# Shaping a minibinder against Imm1

The target is the immunity protein Imm1 from Thauera, or possibly one domain of it. The binder is a helical minibinder of 93 residues.

Target sequence: MVFKFILALLTNDVLASFLMKWNVQWSDWNSVFERNVATSNEAFTLLDEVRDTAKIPAIVEFFNHEGVSLGIGIGREKTVLTFQKSNDPPYFISIGESNSSGTTTFCYGTEESEYLERNLVDLDSGFRAVQEFLLSGEMPRTLQWEML

Starting binder: MSEEERKAEKAEIALFILLQILLRIARRNGGKIPEGFREMGEKFLEFYGENIPRELIEAAREAGEAESDLEAVEILLEAVKEYRARKRAERRR

This is the structural model for those sequences.
Amino acid sequence: MVFKFILALLTNDVLASFLMKWNVQWSDWNSVFERNVATSNEAFTLLDEVRDTAKIPAIVEFFNHEGVSLGIGIGREKTVLTFQKSNDPPYFISIGESNSSGTTTFCYGTEESEYLERNLVDLDSGFRAVQEFLLSGEMPRTLQWEML
Amino acid sequence: MSEEERKAEKAEIALFILLQILLRIARRNGGKIPEGFREMGEKFLEFYGENIPRELIEAAREAGEAESDLEAVEILLEAVKEYRARKRAERRR
């Protein structure tokens, strides 16, 4: 009975949504890069790889087949995060503590896009939010968010 | 910056996100956006439509004349890039 129950969990669509399977995309000016990750360890190993090898700072976006996604900016001292519950709007962006009117850039969709400094958070907070998202598939509660 | 300008900037960013989603879908589906994704555009207009800069609305109409869905998305993405570049130049004044 227990063994049959475990097998049902492994082959059920409910189990598939419970297992962490994330497509990951980022880009530079010319190319879109893509990977699949199944675990938090794989995800953070990939984030380290992107930080070490990307030609320019980039948004690394984790998403699933339903369009749930979290994006995180990699390659600068501070980061920005984006979230969506599905392919459909609305879309969300992190809120930081800065009142600055300045901007920074991260490459998204092969374009160096500007992000407001007021939307930046420290990298440790960003990584904690990624960890939370990868475990739950939901909007990280450890950050504040605004609707775009 | 005014509240109207802030809303327009948010709508522009959201539009770029939408276009990236559509580009991904089209590239994975032979250059076509399945009919089921038409509702996504309608919801986008409900949330952001009143704040989309008029220039980008006109660009979207022109892009809609493209021969394929992928081409239309690519044309509109280019229009958004050009709009952003011009607004950055104006802001430096």

The site spans strands and loops of Imm1, mixing aromatic and proline rings with polar and acidic side chains. Binder helices 1, 2 and 4 face it. Every structure and effect here is computed, with no laboratory measurement behind it. Each candidate is made from, and compared with, the best design so far, called the reference.

## 1. Q20F

Binder Gln20, on helix 1, rests against target Tyr108. What happens with phenylalanine here?

Prediction: The mutation is computed to be strongly unfavorable, and no reliable pose emerges. A ring may be too bulky for this spot, even beside an aromatic neighbor.

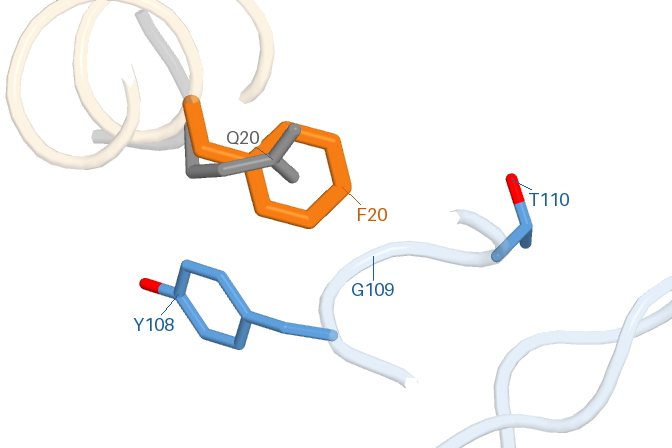
Q20F near target Tyr108, Gly109 and Thr110, with the old side chain gray, the new one orange and target residues blue. In every panel, a dashed line is a polar contact in that particular model; a bond that most other predictions lack is treated as absent in the text.

## 2. F47W

On helix 2, binder Phe47 covers target Pro89, Pro90 and Met147. How does tryptophan compare?

Prediction: It comes out behind, and the binder's placement becomes uncertain. The larger indole may fit the proline surface less neatly.

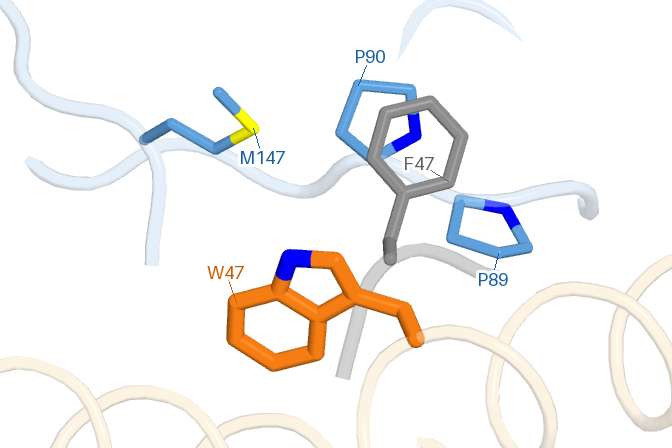
F47W laid onto the reference pose, beside target Pro89, Pro90 and Met147.

## 3. Q20E

What if binder Gln20, against target Tyr108, keeps its shape but becomes an acid?

Prediction: This is predicted to diminish binding sharply, leaving no trustworthy pose. Partly burying a negative charge near an already acidic surface could be the cost.

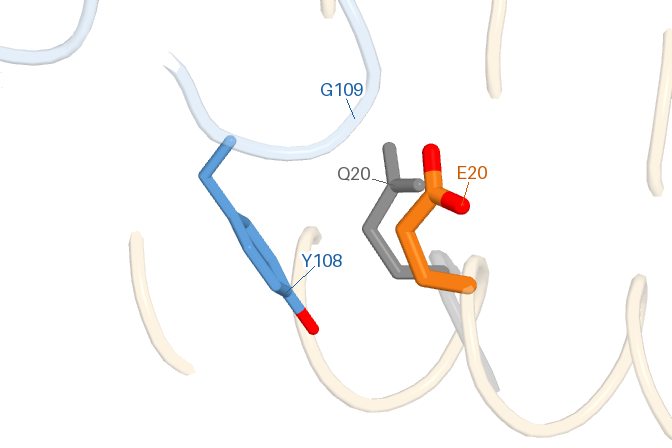
Q20E beside target Tyr108 and Gly109.

## 4. I21V + Y48M

Binder Ile21, on helix 1, touches target Asn87 and Tyr91. Binder Tyr48, on helix 2, lies against target Leu148 and hydrogen-bonds to its backbone and that of Tyr91. What do valine and methionine do?

Prediction: The pair is predicted to destabilize the complex greatly, with no dependable arrangement. Methionine cannot replace the hydroxyl's bonds, but the two effects cannot be separated.

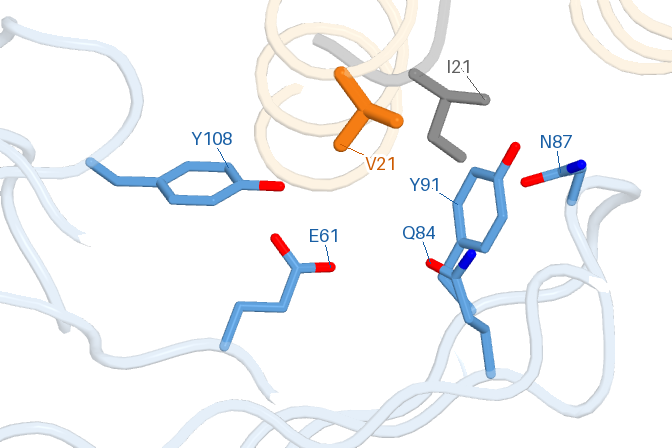
I21V laid onto the reference pose, near target Gln84, Asn87 and Tyr91.

## 5. R24Y + K43Q

Binder Arg24, on helix 1, hydrogen-bonds to target Gln25, pairs with Glu61 and touches Phe63. Binder Lys43, on helix 2, pairs with target Asp88 and touches Pro89. What follows when both become neutral?

Prediction: The candidate comes out far behind and cannot be placed with confidence. Lost salt bridges are a plausible cause, though either mutation could dominate.

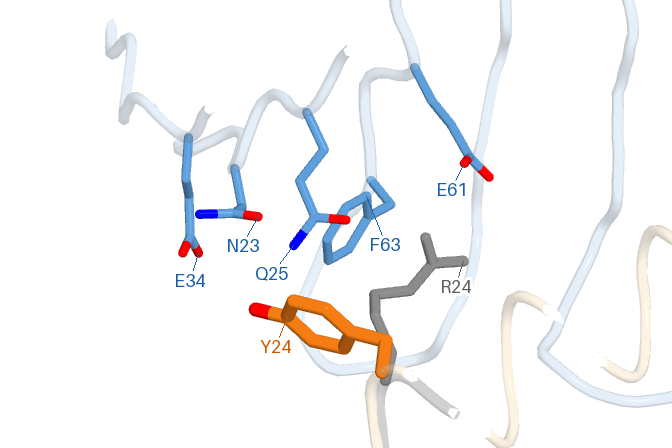
R24Y laid onto the reference pose, near target Gln25, Glu61 and Phe63.

## 6. K10E

Binder Lys10, on helix 1, forms a salt bridge with target Glu146 and leans on Leu148. What does reversing its charge do?

Prediction: The reversal is computed to be highly unfavorable, and the pose is unresolved. Attraction to target Glu146 probably turns into repulsion.

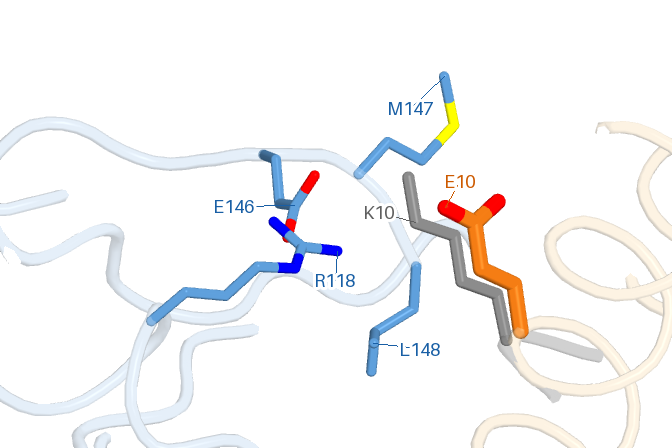
K10E laid onto the reference pose, near target Arg118, Glu146 and Leu148.

## 7. Y48F

Binder Tyr48 hydrogen-bonds to the backbone of target Tyr91 and Leu148. What if only its hydroxyl goes?

Prediction: This is predicted to diminish binding severely, and no clear pose remains. Since the ring is retained, the backbone hydrogen bonds appear to be an important anchor.

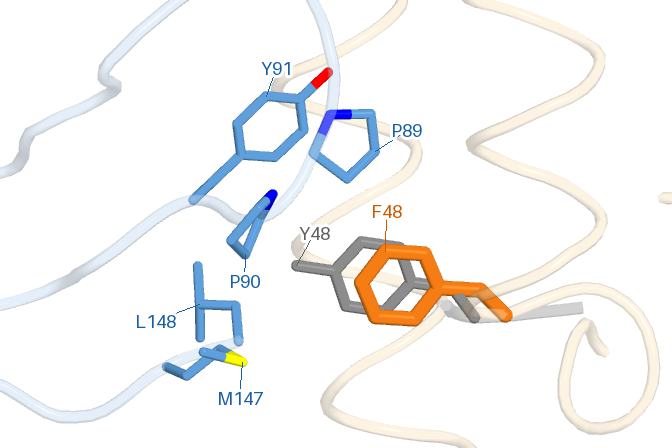
Y48F among target Pro89, Tyr91 and Leu148.

## 8. I21R

Binder Ile21 sits against target Asn87 and Tyr91. How does a long, charged arginine fare here?

Prediction: It is predicted to boost binding greatly, and the candidate becomes the reference. Binder Arg21 hydrogen-bonds to target Ser69, Gln84, Asn87 and the Gly67 backbone, and lies against Phe63. Its guanidinium likely satisfies polar groups that isoleucine cannot, outweighing losses such as the salt bridge from binder Arg24 to target Glu61.

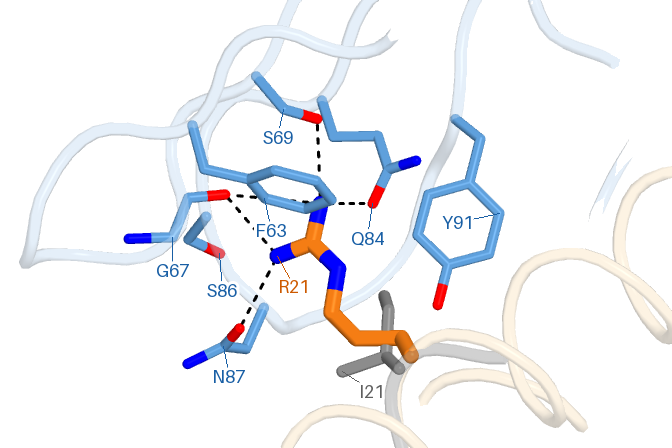
I21R among target Phe63, Gly67, Ser69, Gln84 and Asn87.

## 9. A14G + Q20N

On helix 1, binder Ala14 grazes target Tyr91 and Leu148, while binder Gln20 meets target Tyr108. What if each loses a carbon?

Prediction: The pair comes out ahead and is carried forward. Binder Asn20 still meets target Tyr108, and binder Gly14 just brushes target Tyr91. Binder Tyr48 gains contact with target Pro89 and Tyr91, though binder Lys10 loses its salt bridge. Smaller residues may let the helices settle differently, but neither mutation can take sole credit.

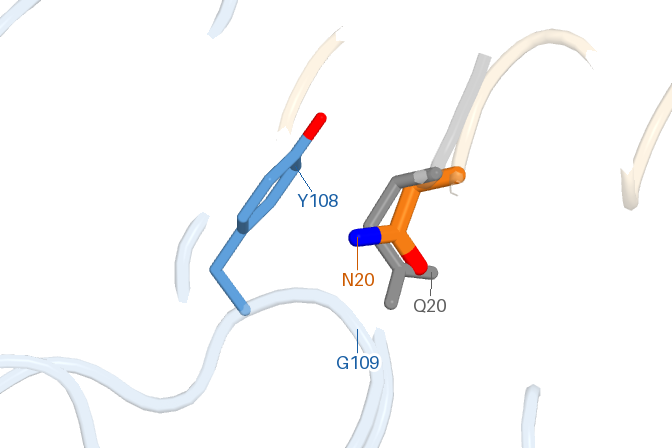
Q20N beside target Tyr108 and Gly109.

## 10. N20F + R24W

Binder Asn20 contacts target Tyr108, and binder Arg24 now hydrogen-bonds to target Asn23 while touching Gln25 and Phe63. What do aromatics at both positions bring?

Prediction: They are predicted to destabilize the complex markedly. Both rings reach target Val32, but the bond to Asn23 disappears, as does the one from binder Arg21 to target Gly67. Added packing seems a poor trade for these polar contacts.

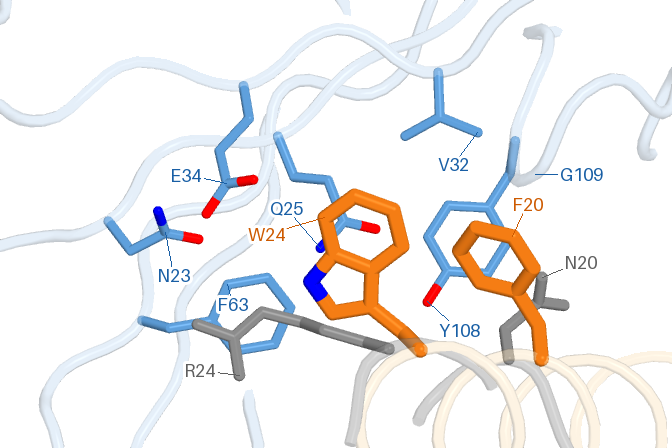
N20F + R24W near target Asn23, Gln25, Val32 and Tyr108.

## 11. R27F

Binder Arg27, on helix 1, has no lasting contact with the target. Does phenylalanine change anything?

Prediction: The candidate comes out about level, so the reference stays. The ring only skims target Glu34, suggesting a peripheral position.

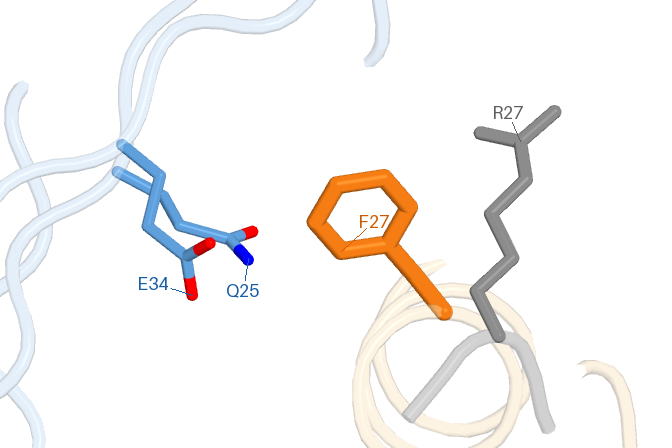
R27F near target Gln25 and Glu34.

## 12. R27F + M40H

Binder Met40, on helix 2, touches target Asn87. What if it becomes histidine while the unengaged binder Arg27 again becomes phenylalanine?

Prediction: The combination is computed to be favorable, and both mutations enter the reference. Binder His40 hydrogen-bonds to target Asp88, and binder Arg6 and Lys10 pair with target Glu146. Binder Phe27 makes no persistent contact and is neutral alone, so the gain likely comes from histidine, a polar partner for this loop.

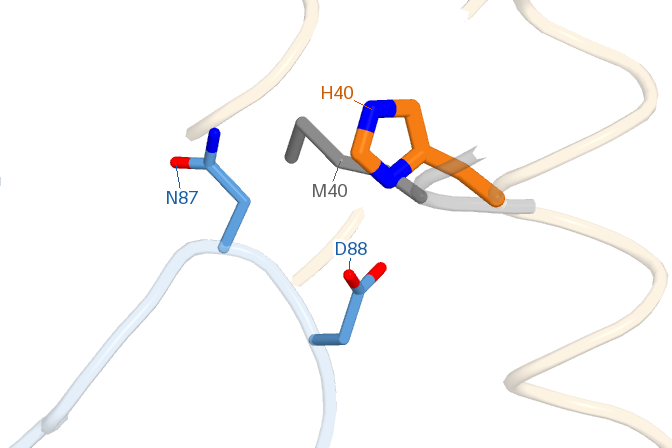
M40H beside target Asn87 and Asp88.

## 13. R24K

Binder Arg24 engages target Asn23, Gln25 and Phe63. How does lysine compare?

Prediction: The swap is computed to be roughly neutral and is not kept. Lysine preserves those contacts and adds a salt bridge to target Glu34, so either long, positive side chain seems to serve.

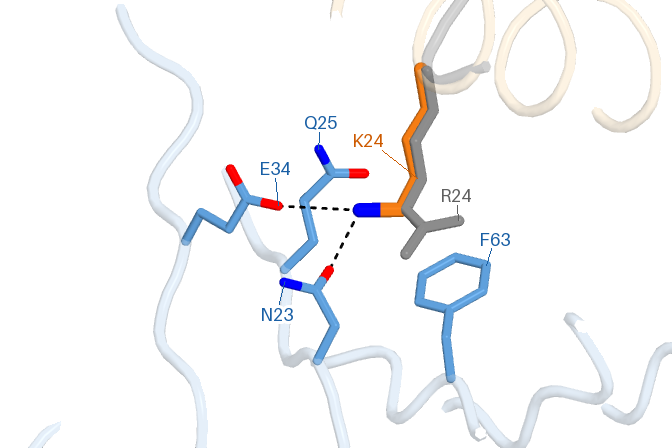
R24K among target Asn23, Gln25, Glu34 and Phe63.

## 14. N20L + F47I

Binder Asn20 touches target Tyr108, and binder Phe47 covers target Pro89, Pro90 and Met147. What happens with branched aliphatic replacements?

Prediction: The candidate comes out far behind, without a credible pose. Losing the amide, the flat ring or both could be responsible.

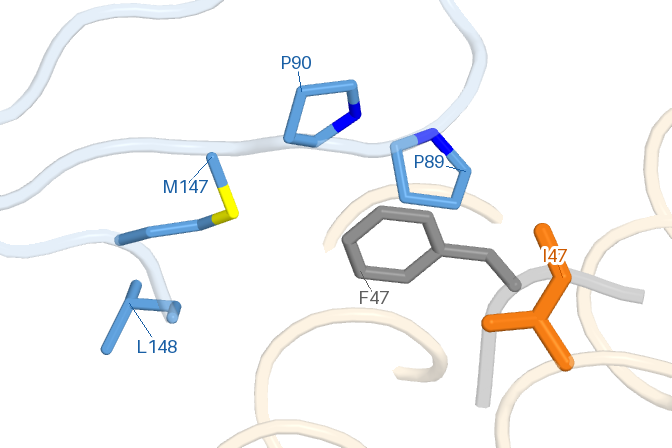
F47I laid onto the reference pose, beside target Pro89, Pro90 and Met147.

## 15. F47E

What if glutamate replaces binder Phe47 over target Pro89, Pro90 and Met147?

Prediction: This is predicted to diminish binding. The binder adopts a different pose, in which its Glu47 has no steady partner. A carboxylate presumably suits that nonpolar patch poorly.

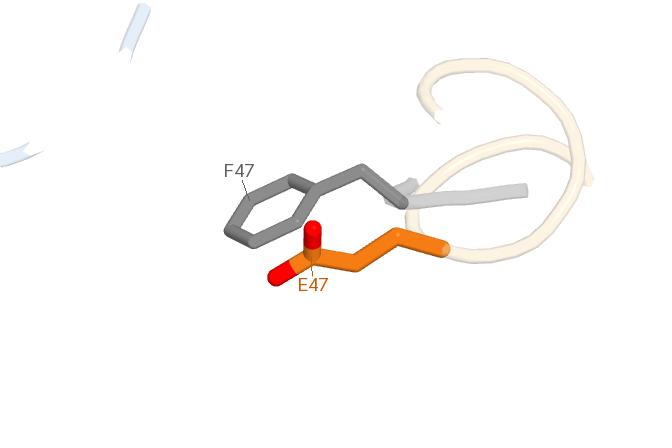
F47E with the old binder laid onto the new pose and no target residue close enough to draw.

## 16. R21A + R92M

Binder Arg21 holds a hydrogen-bond network around target Ser69, Gln84 and Asn87, while binder Arg92, on helix 4, pairs with target Glu114. What follows when both turn nonpolar?

Prediction: The pair is computed to be strongly unfavorable, and no reliable placement is found. Given candidate 8, the lost network is the likelier cause, although it is not isolated here.

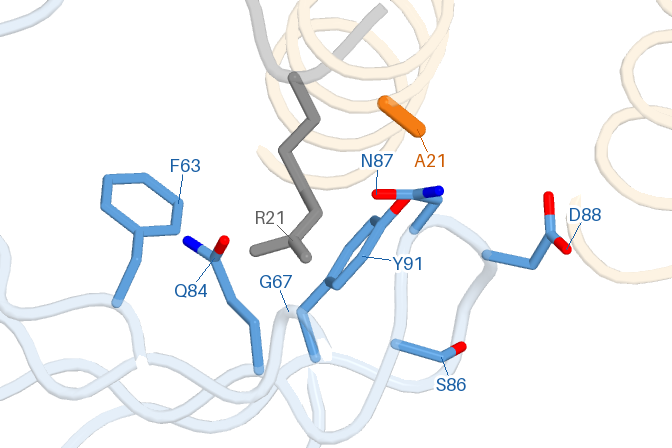
R21A laid onto the reference pose, near target Gly67, Gln84, Ser86 and Asn87.

## 17. K10W + Y48F

Binder Lys10 pairs with target Glu146 and bonds to the Met147 backbone, while binder Tyr48 bonds to the backbone of target Leu148. How do tryptophan and phenylalanine fare?

Prediction: They are predicted to destabilize the complex greatly. Both rings rest on target Leu148, but those polar links vanish. As candidate 7 suggests, packing alone seems insufficient at the end of the target chain.

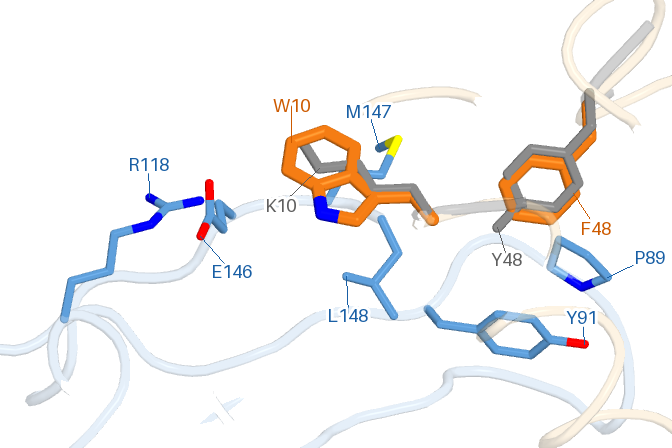
K10W + Y48F near target Pro89, Tyr91, Glu146 and Leu148.

## 18. N20L

Binder Asn20 lies against target Tyr108. What does the similarly shaped leucine do by itself?

Prediction: It comes out far behind. Leucine still touches target Tyr108, but the pose shifts, and binder Arg6 and Lys10 lose their salt bridges to target Glu146. A neutral amide may help seat helix 1.

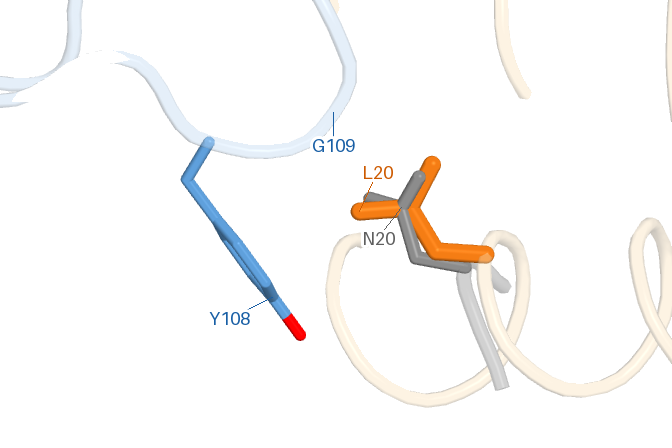
N20L beside target Tyr108 and Gly109.

## What the predictions favor

The best design is candidate 12, carrying A14G + Q20N + I21R + R27F + M40H. It comes out far ahead of the start in the prediction, with a confidently modelled interface.

Final binder: MSEEERKAEKAEIGLFILLNRLLRIAFRNGGKIPEGFREHGEKFLEFYGENIPRELIEAAREAGEAESDLEAVEILLEAVKEYRARKRAERRR

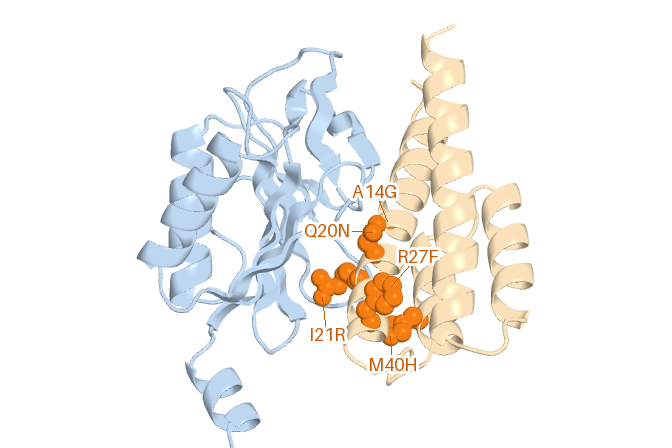
The final complex, with the target pale blue, the binder pale orange and side chains that differ from the start as orange spheres.

On binder helix 1, the predictions favor arginine at 21, reaching into the polar pocket around target Ser69, Gln84 and Asn87. They also favor lysine at 10 opposite target Glu146, a neutral amide at 20 against target Tyr108, and arginine or lysine at 24.

On helix 2, they favor histidine at 40 beside target Asp88, phenylalanine at 47 over the target's prolines, and tyrosine at 48 bonding to target backbone. Helix 4 arginines pair with target Glu111 and Glu114, though none is tested alone.

They disfavor hydrophobic or acidic residues at binder position 20, an acid at 10, tryptophan or glutamate at 47, and loss of the hydroxyl at 48. Broadly, avoid trading a hydrogen bond or salt bridge for nonpolar contact on this surface.